User: How can a binder cover a patch where greasy side chains lie among charged ones, without burying a charge that has no partner? That is the problem at this site on a diguanylate cyclase from Klebsiella pneumoniae.

Target: MLCIIHDITEEVHLKKELEFSAAHDPLTGLLNRREFHRLVEAPTFIPRGYCLLLIDIDHFKSINDIHGHQKGDEVLLVLSRILETSVDREDKIYRWGGEEFLLFCPIRRSATR

Starting nanobody: QVQLVESGGGLVQAGASLRLSCAASGSISSDSIVMMGWYRQAPGKQRELVAAILDSSGLTNYADSVKGRFTISRDRAKNMVYLQMNSLKPEDTAVYYCNFSIRLDGPYRNSWGQGTQVTVSS

Co-folded model of the target and the binder:
């Protein structure tokens, strides 16, 4: 009997790195819009009630026009960190568009804040 | 490219203080750094943001669980970020990671350190 053993450790690590890069926004580090669609379209997704909050930065174009795109990027980063410190651990934050963020908050009986 | 090295972790009793440091090395200018932060990950938990500081203004943001006890600061000349952790609790036990958000020619990058263990015993 011939047994061929193939070590897939390196292929698994590379796949995980590619999946991470495909799932996250490079500026903010948040999950991207594609990753939300992957979550809700997965065969294992079982909705148990949830809240979706779409956040848009008012006047973001004006910030870029007056202060430059580097300042606009700083605003996006600062808001991203504020959101990360404002949600419960099971909530998920996505960068939905250029100035839009989506919060996915599953409804739970947990007392966690 | 950019290498981040944390230091200052250790084992302490509840109520004690620790100061974490993170140094960025490699060929970067200080004006390439946009934001610095500290994240932590306890066993079996997701990584969570502890504190962040915007390099340009020093604007800070903290997780509610550490407000009033932890202070983030930076040294722009040395490309360093610090986390002063006072009144440590067992719940603060985690591996602490520093993160730099860096603007390079072309894409932005988020660089991570290898982590430093902080253990708080009761």
């Amino acid at each position: 009997m011939l047994c061929i053993i193939h070590d897939i450790t390196e292929e698994v690590h590379l796949k995980k790195e590619l999946e991470f890069s495909a799932a996250h926004d490079p500026l903010t580090g948040l999950l991207n819009r594609r990753e939300f669609h992957r979550l809700v379209e997965a065969p294992t997704f079982i909705p148990r009630g949830y809240c979706l909050l779409l956040i848009d930065i008012d006047h973001f174009k004006s910030i870029n026009d007056i202060h430059g795109h580097q300042k606009g990027d700083e605003v996006l980063l600062v808001l991203s960190r504020i959101l990360e410190t404002s949600v419960d651990r099971e909530d998920k934050i996505y960068r939905w568009g250029g100035e839009e963020f989506l919060l996915f908050c599953p409804i739970r009986r947990s007392a966690t804040r | 490219q950019v290498q981040l090295v944390e230091s200052g972790g250790g084992l302490v009793q509840a109520g004690a203080s620790l100061r974490l440091s993170c140094a960025a090395s490699g060929s970067i200018s200080s004006d390439s750094i946009v934001m610095m932060g500290w994240y932590r990950q306890a066993p079996g938990k997701q990584r969570e943001l502890v504190a962040a500081i915007l390099d340009s203004s020093g604007l800070t943001n903290y997780a509610d669980s550490v407000k009033g006890r932890f202070t983030i600061s930076r040294d722009r000349a040395k490309n360093m970020v610090y986390l002063q952790m006072n009144s440590l609790k067992p719940e603060d036990t985690a591996v602490y990671y520093c993160n730099f958000s860096i603007r390079l020619d072309g894409p932005y990058r988020n660089s991570w350190g290898q982590g430093t263990q902080v253990t708080v015993s009761s």

Expert: It needs both nonpolar packing and polar partners. The starting nanobody lays its CDR loops and part of its framework over a target helix, where L77, V78 and I82 sit among D73, E74, R81 and E84. Numbering is sequential along each chain, with no antibody scheme. Every structure and binding effect here is computed rather than measured.

User: What does the first trial do, with V to F at position 34 and N to W at position 61?

Expert: It underperforms badly in silico. In the reference, the best design so far, CDR1's V34 touches target L77, while CDR2's N61 rests on target I82 and hydrogen-bonds to T85. The variant has no reliable placement, so crowding by the rings is only a guess.

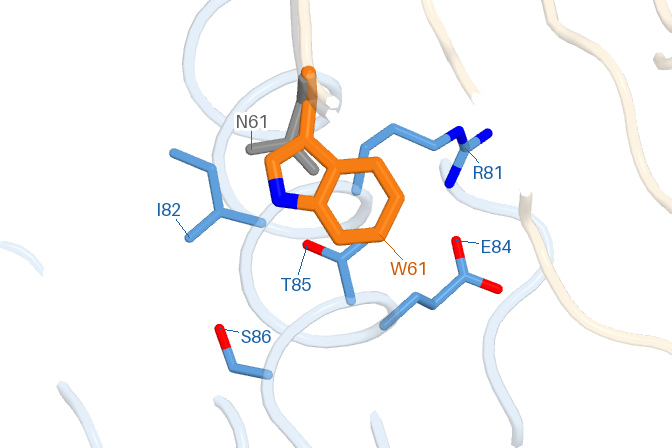
N to W at position 61, overlaid on the reference pose, with the old side chain gray, the new one orange, and target R81, I82 and T85 among the blue residues. Each close-up shows one of several predicted models, with close polar atoms joined by dashes; the description keeps to bonds found in a majority of the models.

User: And L to I at position 54 with S to R at position 56?

Expert: The modelled interaction gets much weaker. In CDR2, L54 lies against target E74 and V78, and S56 hydrogen-bonds to that glutamate. Arginine could in principle pair with it, but no trustworthy complex emerges.

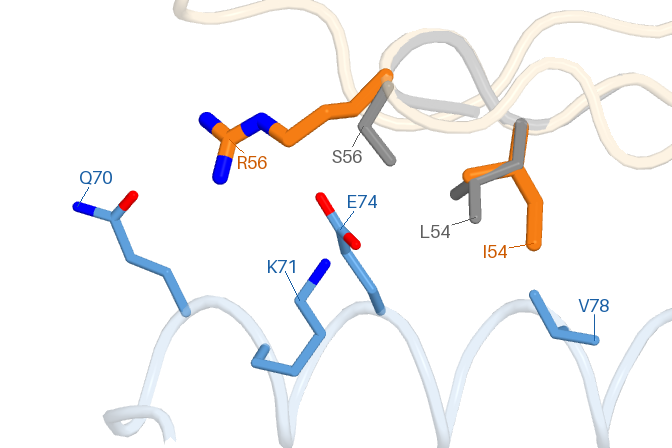
L to I at position 54 and S to R at position 56, overlaid on the reference pose near target E74 and V78.

User: What about N to Y at position 61 with S to A at position 101?

Expert: A large predicted loss. Serine in CDR3 touches target L77, and the new contacts are uncertain. Both aromatic replacements for binder N61 accompany losses, hinting that a compact polar group suits target T85, though neither edit comes alone.

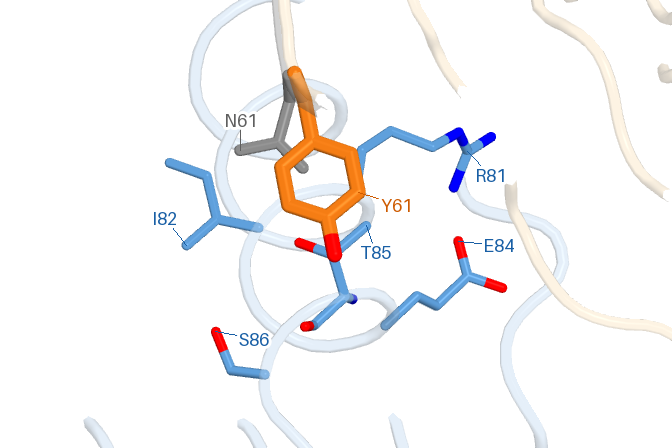
N to Y at position 61, overlaid on the reference pose near target I82 and T85.

User: How about L to F at position 59 with Y to R at position 108?

Expert: That design is far less likely to bind, by the model. CDR2's L59 meets target V78, while CDR3's Y108 leans on target L27 and D73 and hydrogen-bonds to the latter. Without a dependable structure, the edits cannot be told apart.

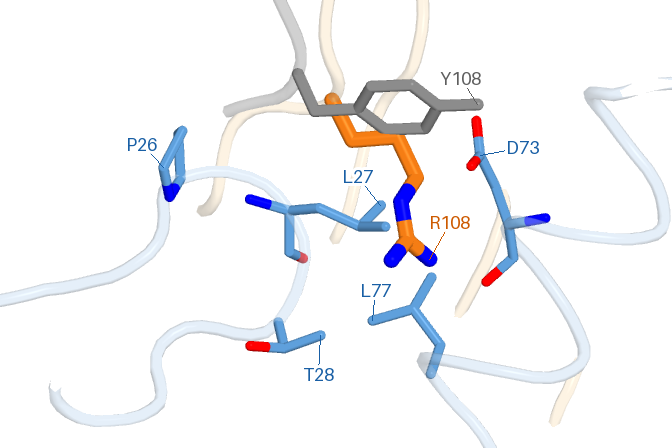
Y to R at position 108, overlaid on the reference pose near target L27 and D73.

User: What follows from M to V at position 35 and S to V at position 101?

Expert: The pair comes out ahead in the prediction and becomes the reference. In CDR1, V35 keeps methionine's contacts with target L77 and R81 but loses V78. Binder V101 still meets target L77, plausibly a better match for leucine than polar serine is. Elsewhere, framework Q46 gains a hydrogen bond to target K92, framework E48 reaches target R89, and binder L54 leaves target E74. Neither edit can take sole credit.

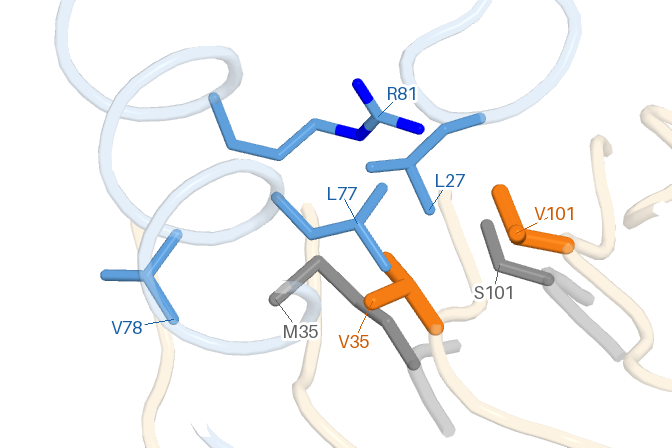
M to V at position 35 and S to V at position 101, with target L77, V78 and R81.

User: And R to Y at position 103 with N to D at position 110?

Expert: It falls far behind in the prediction. In CDR3, R103 touches target Q70, and N110 hydrogen-bonds to the target backbone at P26 and L27. Aspartate lacks asparagine's donor group, a possible cause, but the variant's placement is unresolved.

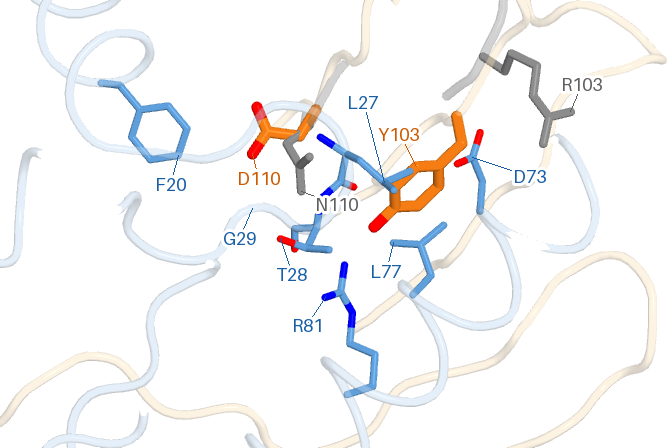
R to Y at position 103 and N to D at position 110, overlaid on the reference pose near target L27, D73 and R81.

User: What about S to Y at position 56 with V to E at position 101?

Expert: The predicted loss is large, with no credible complex. Binder S56 only grazes target E74 in this reference, and binder V101 sits against target L77. Burying a carboxylate beside that leucine is probably costly, though tyrosine may contribute.

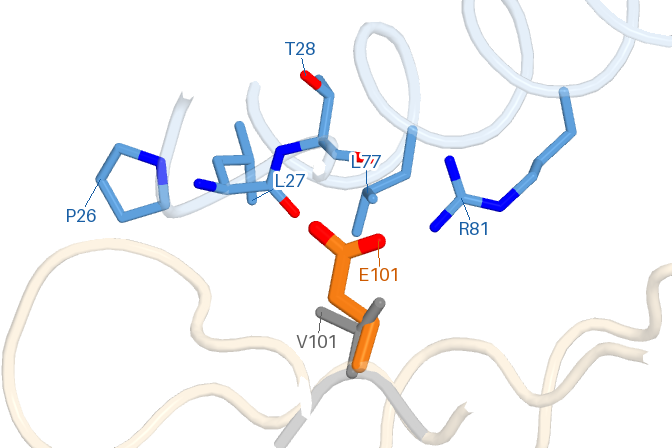
V to E at position 101, overlaid on the reference pose near target L27, L77 and R81.

User: Suppose the edits are A to D at position 52 and R to D at position 103.

Expert: The design underperforms heavily in silico. CDR2's A52 lies against target R81, and binder R103 against target Q70. Aspartate beside arginine suggests a salt bridge, yet no convincing arrangement appears. Opposite charges may not repay the cost of shedding water here.

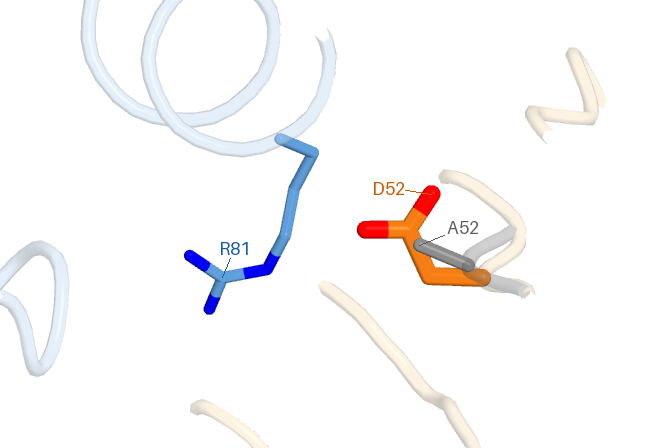
A to D at position 52, overlaid on the reference pose beside target R81.

User: And R to Y at position 103 with N to H at position 110?

Expert: Binding is much less likely, by the model, and the new contacts are unknown. Histidine may not reproduce asparagine's bonds to the target backbone. However, both losses involving position 110 so far share binder Y103, which could also be responsible.

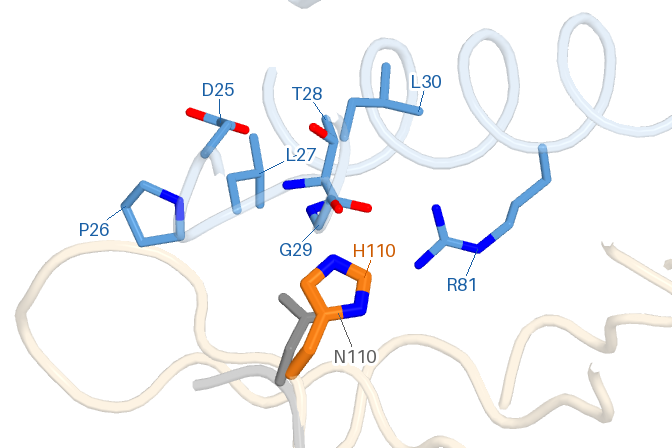
N to H at position 110, overlaid on the reference pose near target P26 and L27.

User: How do Y to W at position 108 and R to S at position 109 fare?

Expert: They come out far behind in the prediction, with no settled pose. CDR3's R109 merely brushes target P26. Tryptophan lacks the hydroxyl that tyrosine offers target D73, which may matter, although the serine could also alter the loop.

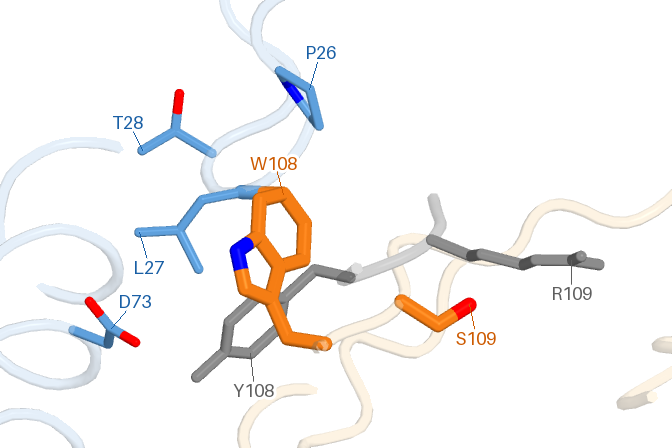
Y to W at position 108 and R to S at position 109, with target P26, L27 and D73.

User: What about V to M at position 35 with L to F at position 59?

Expert: This outperforms the reference in silico and replaces it, carrying V101 along. Restored methionine reaches target V78 again, and phenylalanine takes over leucine's contact with that same valine. Binder L54 regains target E74, while binder Q46 loses its bond to target K92. Fuller cover of V78 may explain the gain. It also suggests that arginine at 108 is the problem in the earlier pairing with F59, though the backgrounds differ.

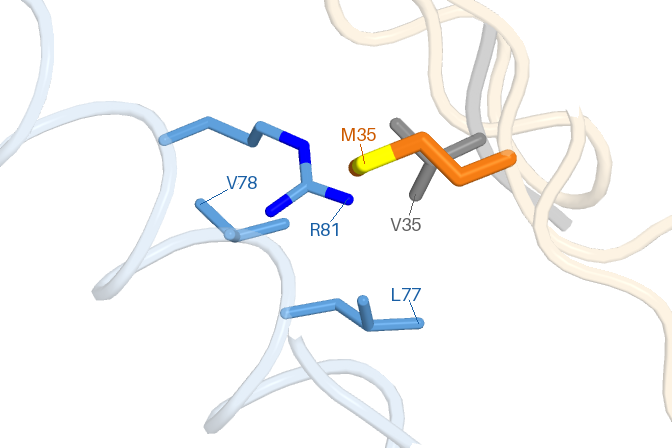
V to M at position 35, with target L77, V78 and R81.

User: And L to V at position 54 with N to G at position 61?

Expert: The modelled interaction weakens sharply. Binder L54 covers target E74 and V78, while binder N61 touches target I82 and hydrogen-bonds to T85 and the R81 backbone. Shorter residues presumably fall out of reach, but the variant cannot be placed reliably.

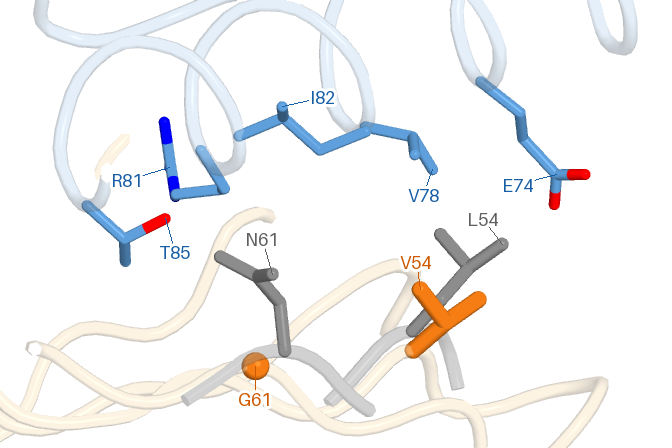
N to G at position 61 and L to V at position 54, with target E74, V78, R81, I82 and T85.

User: What happens with F to V at position 59 and N to S at position 110?

Expert: A large predicted loss. The old residues reach target V78 and the P26 and L27 backbone, respectively; neither replacement holds a lasting contact, probably because both are too short. Framework Y39 also stops packing against target E84, and added packing by binder N61 on target R81 and T85 does not compensate.

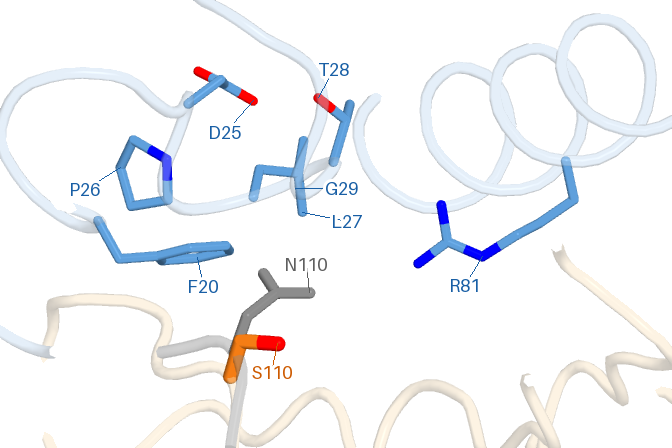
N to S at position 110, with target P26, L27 and neighbouring residues.

User: How about A to V at position 52 with Y to L at position 108?

Expert: It underperforms by a wide margin in silico, leaving no dependable structure. Valine might crowd target R81 where alanine fits, and leucine cannot supply tyrosine's hydrogen bond to target D73.

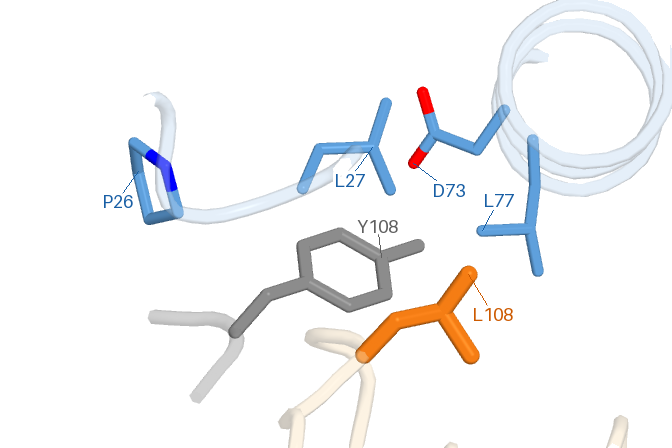
Y to L at position 108, with target P26, L27, D73 and L77.

User: And Y to V at position 108 with N to D at position 110?

Expert: The modelled interaction gets weaker, and the binder shifts. Its V108 gives up target D73, touching L27 and T28 and bonding backbone to backbone with P26. Binder D110 trades the target backbone for a salt bridge with R81. Framework Y39 moves from target E84 to T85. New hydrogen bonds form elsewhere, and framework K45 escapes the like charge of target R89, but these changes apparently do not repay what is lost.

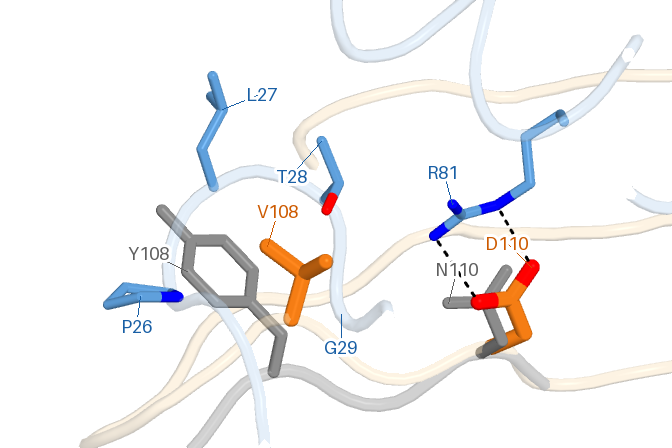
Y to V at position 108 and N to D at position 110, with the old binder overlaid on the new pose near target P26, L27, T28 and R81.

User: What about F to L at position 59 with Y to L at position 108?

Expert: The design is far less likely to bind, by the model. Binder L59 still touches target V78, and binder L108 still touches target L27 and D73, but the hydrogen bond to D73 is gone. Framework Y39 gains one to target R81. The missing hydroxyl and the smaller side chain at 59 are both plausible causes.

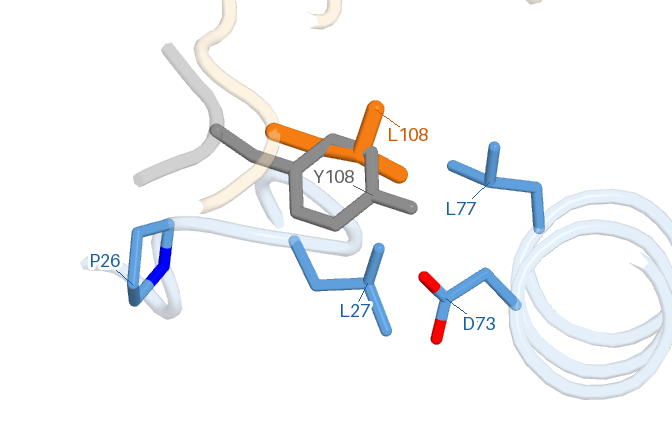
Y to L at position 108, with target L27, D73 and nearby residues.

User: Which design is best overall, and what does this target want?

Expert: The best carries S to V at position 101 and L to F at position 59, with methionine restored at 35. It comes out far ahead of the start in the prediction, with moderate confidence in its interface.

Final design: QVQLVESGGGLVQAGASLRLSCAASGSISSDSIVMMGWYRQAPGKQRELVAAILDSSGFTNYADSVKGRFTISRDRAKNMVYLQMNSLKPEDTAVYYCNFVIRLDGPYRNSWGQGTQVTVSS

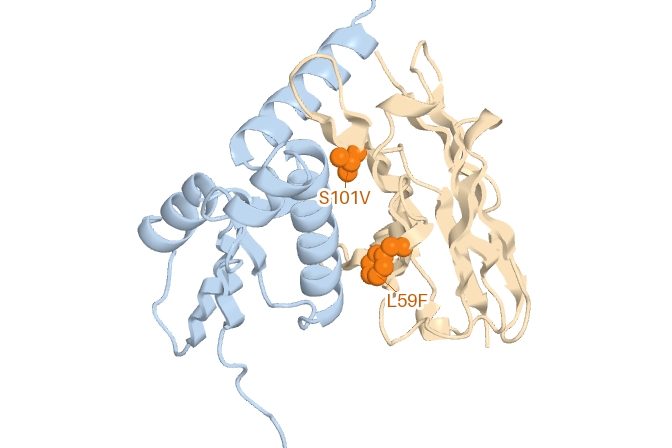
The whole final complex, with the target pale blue, the binder pale orange, and the side chains that differ from the start as orange spheres.

The predictions favor nonpolar cover for the target helix: binder V34, M35 and V101 over target L77, and binder M35, L54 and F59 over target V78, with a small A52 against target R81. Around that core they favor neutral hydrogen-bonding groups: binder Y108 for target D73, binder N110 for the target backbone at P26 and L27, binder N61 for target T85, binder S56 for target E74, and framework Y39 for target E84.

They disfavor new charges at these binder positions, even near an opposite charge, along with aromatic rings or glycine at 61, valine at 54 or 59, and every tested replacement of Y108 or N110. Because the edits all come in pairs, each preference for a single position remains an inference.